User: What surface of the target, a bacterial calpastatin, does this minibinder cover?

Target: MAALDRFVEAQSRDYPSVVAELQRGSKRSHWIWYIFPQVAGLGRSETARFYAISTLSEAKAYLAHPLLGARLRECVQLMLCWQPERSAATILGELDAMKLRSSLTLFEAAGGGALFGRAIDGFFEGRRDENTLRIVGLTAPRTK

Starting binder: MLTREEIVRLRARRFAEQMKSYGEPEEDVPFYIDQFAEVSREEGYTEEEVAKFRRINEELMAQ

The two are predicted to dock like this:
Amino acid sequence: MAALDRFVEAQSRDYPSVVAELQRGSKRSHWIWYIFPQVAGLGRSETARFYAISTLSEAKAYLAHPLLGARLRECVQLMLCWQPERSAATILGELDAMKLRSSLTLFEAAGGGALFGRAIDGFFEGRRDENTLRIVGLTAPRTK
Amino acid sequence: MLTREEIVRLRARRFAEQMKSYGEPEEDVPFYIDQFAEVSREEGYTEEEVAKFRRINEELMAQ
Repeated sequence: MAALDRFVEAQSRDYPSVVAELQRGSKRSHWIWYIFPQVAGLGRSETARFYAISTLSEAKAYLAHPLLGARLRECVQLMLCWQPERSAATILGELDAMKLRSSLTLFEAAGGGALFGRAIDGFFEGRRDENTLRIVGLTAPRTK
Repeated sequence: MLTREEIVRLRARRFAEQMKSYGEPEEDVPFYIDQFAEVSREEGYTEEEVAKFRRINEELMAQ
């Protein structure tokens, strides 16, 4: 299978609903795994493993993908529109807020640019996910 | 305004509720609780508060 087709397929039906939920500041349906993907090893369910990003190279390919990269950045911007009014946990729930932090950390490490760092600063006080960095073989840019 | 203790209980409840909504298998629950504990320590929660997070999540997930 082409490496990222699973994300394109998952988003083909529900992306407008994802945008609508983010615009309202309240997630209502189940989409975290393929909208804010995590590196492999952080989730245990079949769904988490199916949508896991295996390597830093795959994360870079995701960012460079004309549809997926654009959508990822759009979703991060929609989250940021709620700063400082709503926390990530208020928008997504406590479990999914942890997944967001892991995803932002992954894509920042993959070279996604300042947008991801701004989201980590705004939602998580600059705290990168050390588990993600360890899995991809990197040290945190800030050690605290 | 919520007290520190009330915040701890609320976060634990919200975490458990989301695990239940996803139907997380019982065998995976300790793994996610361990991740939540680690994140909570990074956010400055004390070991006593982290222990309370665990206890509340374990109790709620056992229902």

Advisor: It covers a helical patch around target E94, L95, D96 and M98, flanked by loops carrying K27, H30, R44 and R127. The binder's first helix meets E94 through D96, while its second runs from the target's R44 past M98 to R127. All structures and outcomes here are computed, with none checked by experiment.

User: With that design as the baseline, what do the binder swaps F15V/Y22F/E43K do?

Advisor: Predicted affinity decreases sharply, and the candidate has no reliable placement. Binder Y22 loses the hydroxyl suited to hydrogen bonding with target K27 and D96, valine offers L95 and M98 less surface, and lysine replaces the salt-bridge partner of R127. Any of these could contribute.

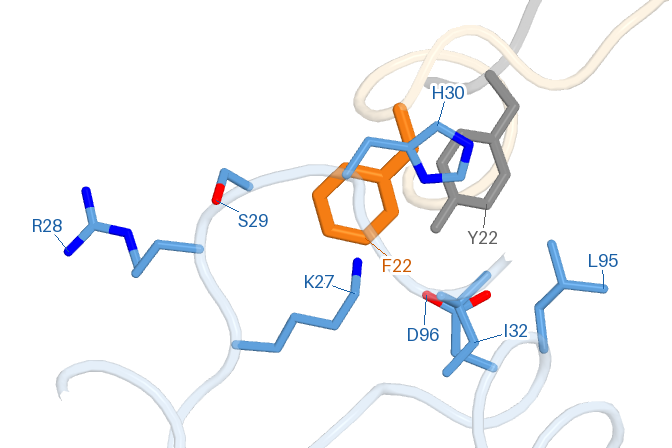
Y22F near target K27, H30 and D96, with the old side chain gray, the new one orange and target residues blue. Here and below, any dashes link polar atoms that lie close in one sampled model; the text counts only contacts that most of the models share.

User: What about R14F/E42Y/E43S?

Advisor: The predicted effect is strongly negative, leaving the binding mode uncertain. The baseline's E42 and E43 pair with target R101 and R127, so removing both charges plausibly hurts, though R14's contact with target E94 is also at stake.

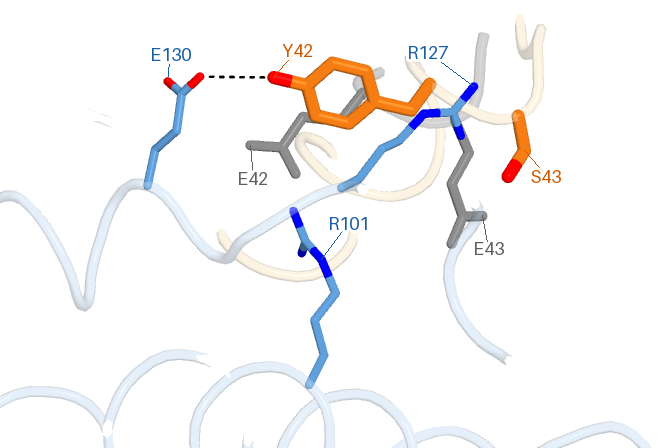
E42Y/E43S beside target R101 and R127.

User: And Q18Y/Y22W/V39W?

Advisor: Predicted affinity falls steeply. Binder Q18 hydrogen bonds to target D96 and the backbone around it, whereas tyrosine only rests against G93. W22 retains just H30. Although W39 reaches more of the target, the binder shifts, suggesting that the added bulk fits poorly.

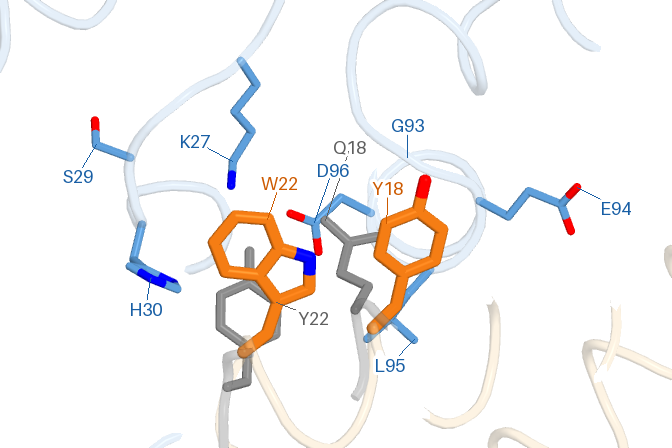
Q18Y/Y22W with target K27, H30, G93 and D96.

User: How does R11K/Q18K/E38A fare?

Advisor: It has a large negative predicted effect and no dependable pose. Lysine cannot both donate and accept hydrogen bonds as binder Q18 does. Alanine cannot keep E38's bond to target N131, while K11 preserves the charge that faced E94.

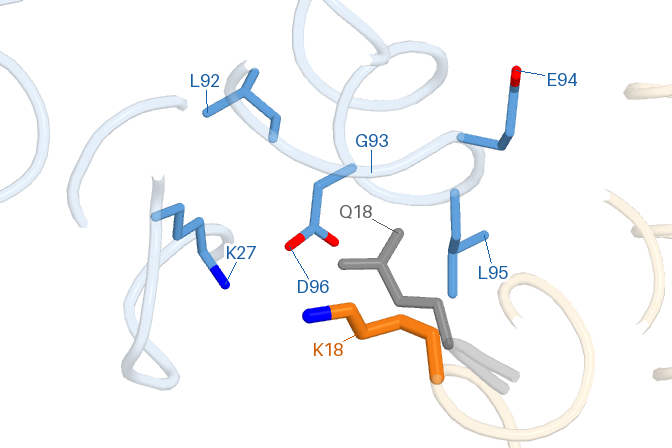
Q18K among target L92, E94, L95 and D96.

User: What happens with F31Q/Y32M/F36Q?

Advisor: Predicted affinity drops substantially, and the docking is unresolved. These binder rings covered target L42, G43, R44 and M98, so losing their broad surfaces is a likely cause.

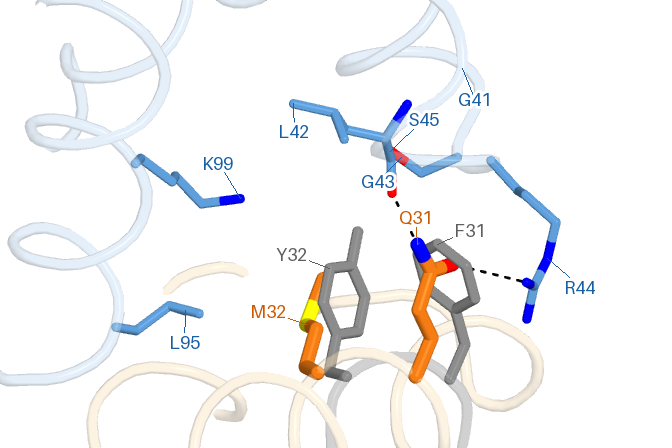
F31Q/Y32M near target L42, G43 and R44.

User: And F15L/Y32F/E42R?

Advisor: The predicted effect is heavily negative, with no trustworthy pose. Arginine at binder 42 may repel its former partner, target R101. The other swaps trim side chains that touched M98 and the R44 loop.

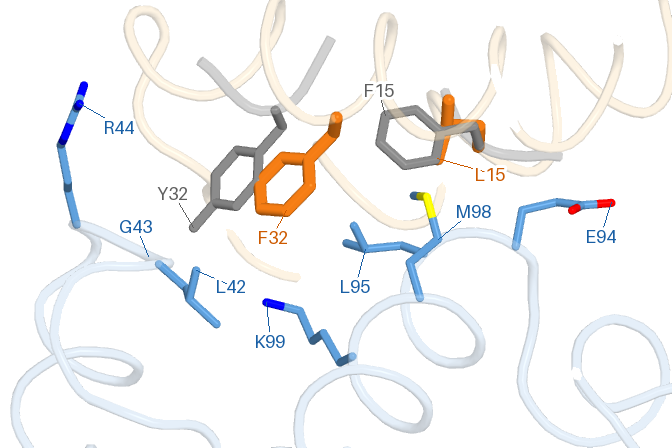
F15L/Y32F with target R44, L95 and M98.

User: What does R11N/F15L/E42G give?

Advisor: A large decrease in predicted affinity, and an uncertain placement. Besides shrinking binder F15, it removes the charges paired with target E94 and R101, and glycine may loosen the second helix.

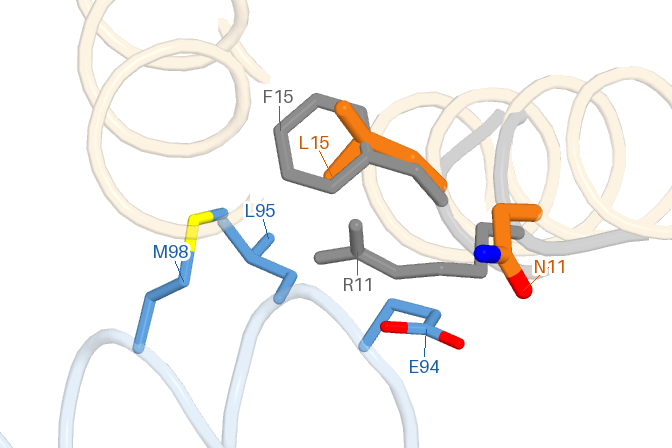
R11N/F15L beside target E94, L95 and M98.

User: How about L10Y/R14N/F15L?

Advisor: Predicted affinity increases, making this the baseline. Binder N14 adds a hydrogen bond to the backbone of target E94, L15 keeps E94 and L95 but leaves M98, and Y10 makes no lasting contact. Elsewhere, binder E24 reaches L95, D28 replaces Y32 in bonding to R44's backbone, and E38 releases N131. The new E94 bond may help, but no swap is isolated. F15L's earlier companions now look more suspect than leucine itself.

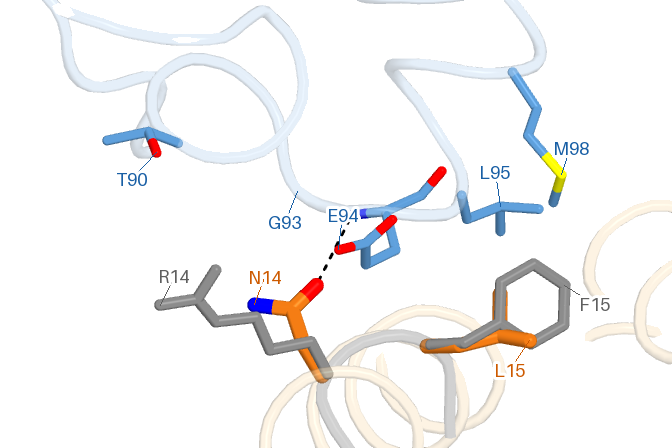
R14N/F15L against target E94, L95 and M98.

User: From there, what does L15K/Q35M/F36L do?

Advisor: Its predicted effect is strongly negative, and no pose is convincing. Lysine brings charge against hydrophobic target L95, while the other swaps alter the binder side chains covering M98. Disrupting this nonpolar patch may be responsible.

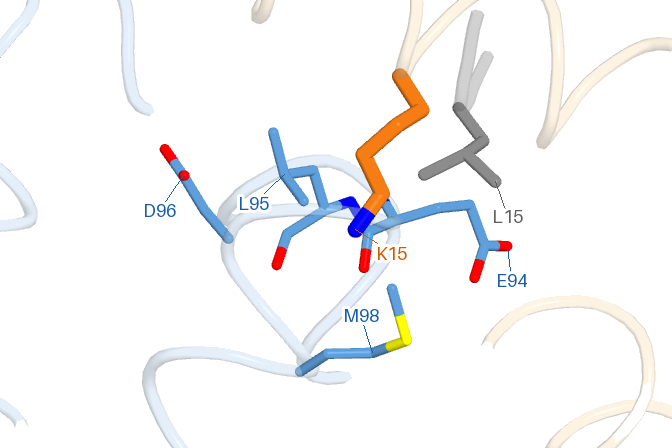
L15K, overlaid on the baseline pose, near target E94, L95 and M98.

User: And S21R/E24M/E43W?

Advisor: Predicted affinity decreases greatly, without a settled binding mode. Binder S21 hydrogen bonds to target H30, where arginine may be too long. E24 lay against L95 and E43 only grazed R127, so the contacts don't single out a cause.

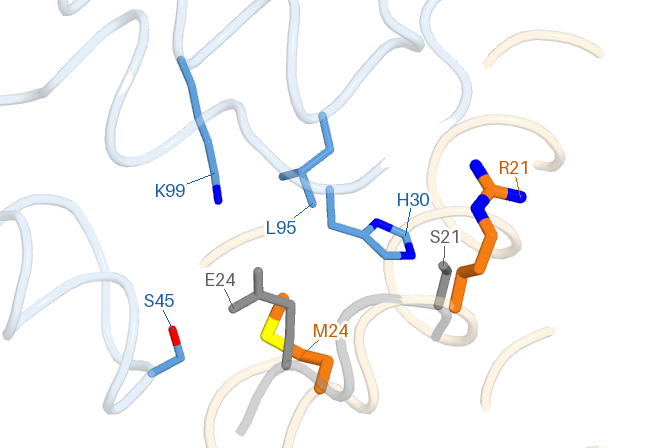
S21R/E24M near target H30, L95 and K99.

User: What about R11N/Q18R/Q35G?

Advisor: The predicted effect is again very negative, and the pose unreliable. The binder gives up its charge opposite target E94, the amide fitted to the backbone near D96, and a side chain touching M98.

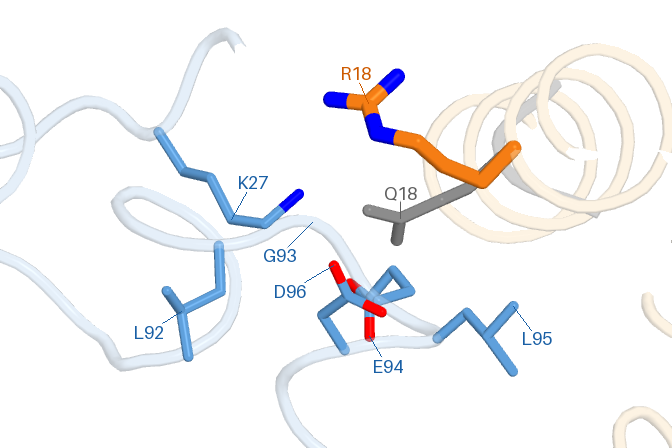
Q18R, overlaid on the baseline pose, with target L92, E94 and D96.

User: How does Q18S/Y22A/V39E compare?

Advisor: Predicted affinity is far lower. Of Q18's hydrogen bonds, binder S18 keeps only that to target E94's backbone, and A22 merely brushes H30 and L95. E39 gains a salt bridge to R101, apparently too little to compensate.

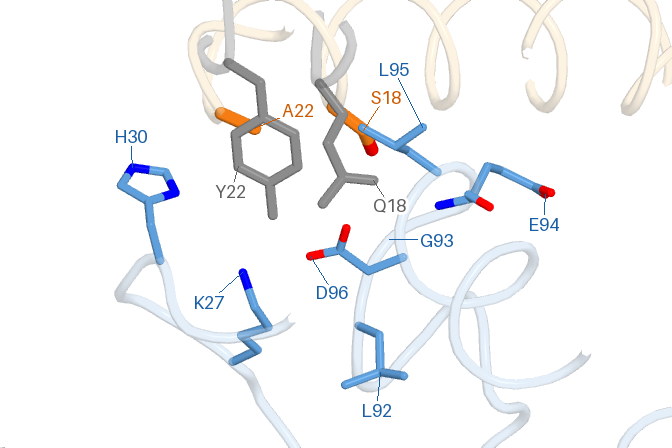
Q18S/Y22A facing target K27, H30, E94 and D96.

User: And L15I/E24W/F36Q?

Advisor: The candidate's predicted effect is markedly negative, and its placement unclear. Branched isoleucine and bulky tryptophan may fit poorly around target L95, while glutamine removes the binder ring lying against E94 and M98.

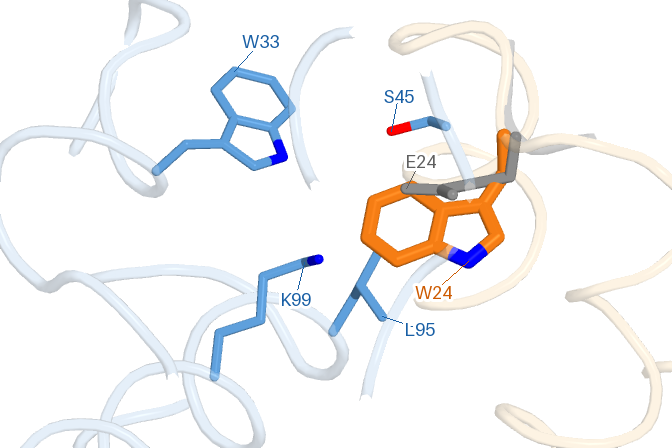
E24W, overlaid on the baseline pose, near target W33, L95 and K99.

User: What does M1G/S40V/F53M do?

Advisor: Predicted affinity increases substantially, and this becomes the baseline. None of these binder positions touches the target steadily, before or after, so contacts don't explain the gain. An effect on the binder's own fold is possible.

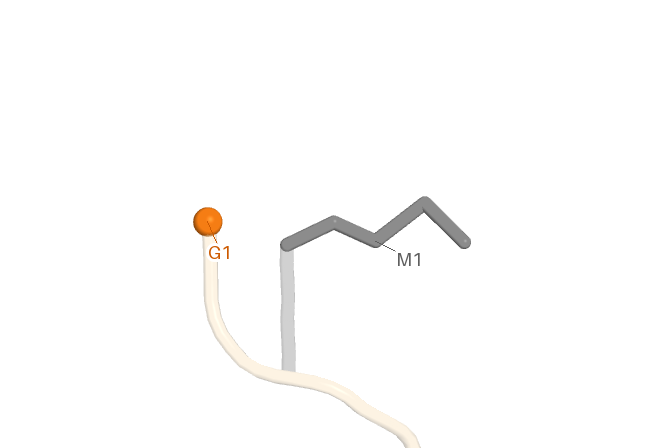
M1G, with no target residue close enough to draw.

User: What about E24N/E27D/F36K?

Advisor: That brings a large decrease in predicted affinity. In this baseline, binder E24 and E27 form salt bridges with target K99 and R44, and both shorter replacements lose contact. K36 pairs with E94 and still touches M98, but that seems insufficient.

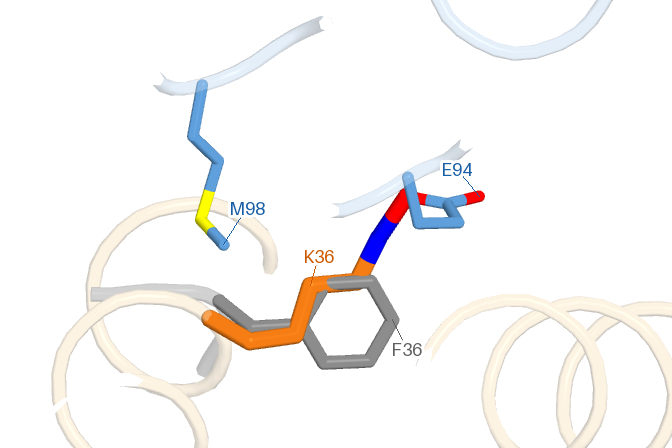
F36K beside target E94 and M98.

User: And R11K/E27R/E42Q?

Advisor: The predicted effect is negative. Binder K11 keeps the salt bridge to target E94, but R27 puts positive charge near R44 and R49. Q42 hydrogen bonds to R127 while losing the salt bridges to it and R101. Those charge changes are the likelier causes.

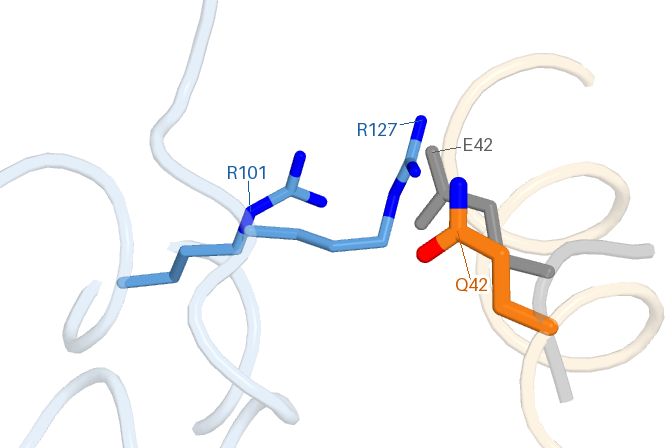
E42Q near target R101 and R127.

User: Which design comes out best?

Advisor: The one carrying L10Y/R14N/F15L and M1G/S40V/F53M, with a confidently modelled interface and predicted affinity far above the start.

Final binder: GLTREEIVRYRARNLAEQMKSYGEPEEDVPFYIDQFAEVVREEGYTEEEVAKMRRINEELMAQ

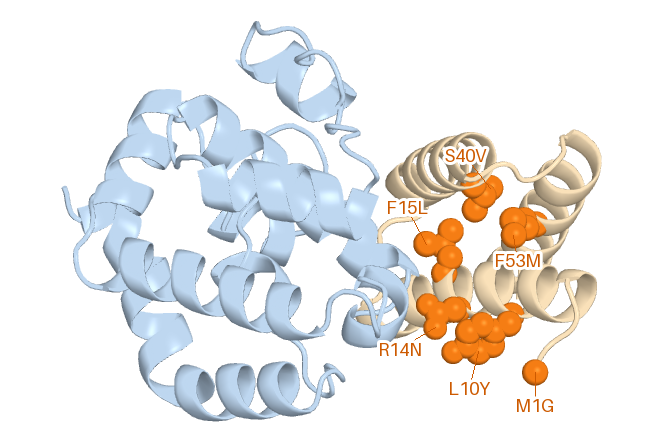
The final complex, with the target pale blue, the binder pale orange and side chains differing from the start as orange spheres.

User: So what does this target want from a binder?

Advisor: The predictions favor glutamine at binder 18 and tyrosine at 22, hydrogen bonding around target D96, with a positive charge at 11 and asparagine at 14 facing E94. They favor hydrophobic side chains at 15, 19, 36 and 39 over target L95 and M98, and aromatic rings at 31 and 32. Acidic residues at binder 24, 27, 28 and 42 complement target K99, R44, R101 and R127.

Since swaps always come in groups, individual preferences remain inferences. The pattern argues against resizing binder 18 or 22, making the hydrophobic patch polar, and shortening, neutralizing or reversing the acids that face the target's basic rim.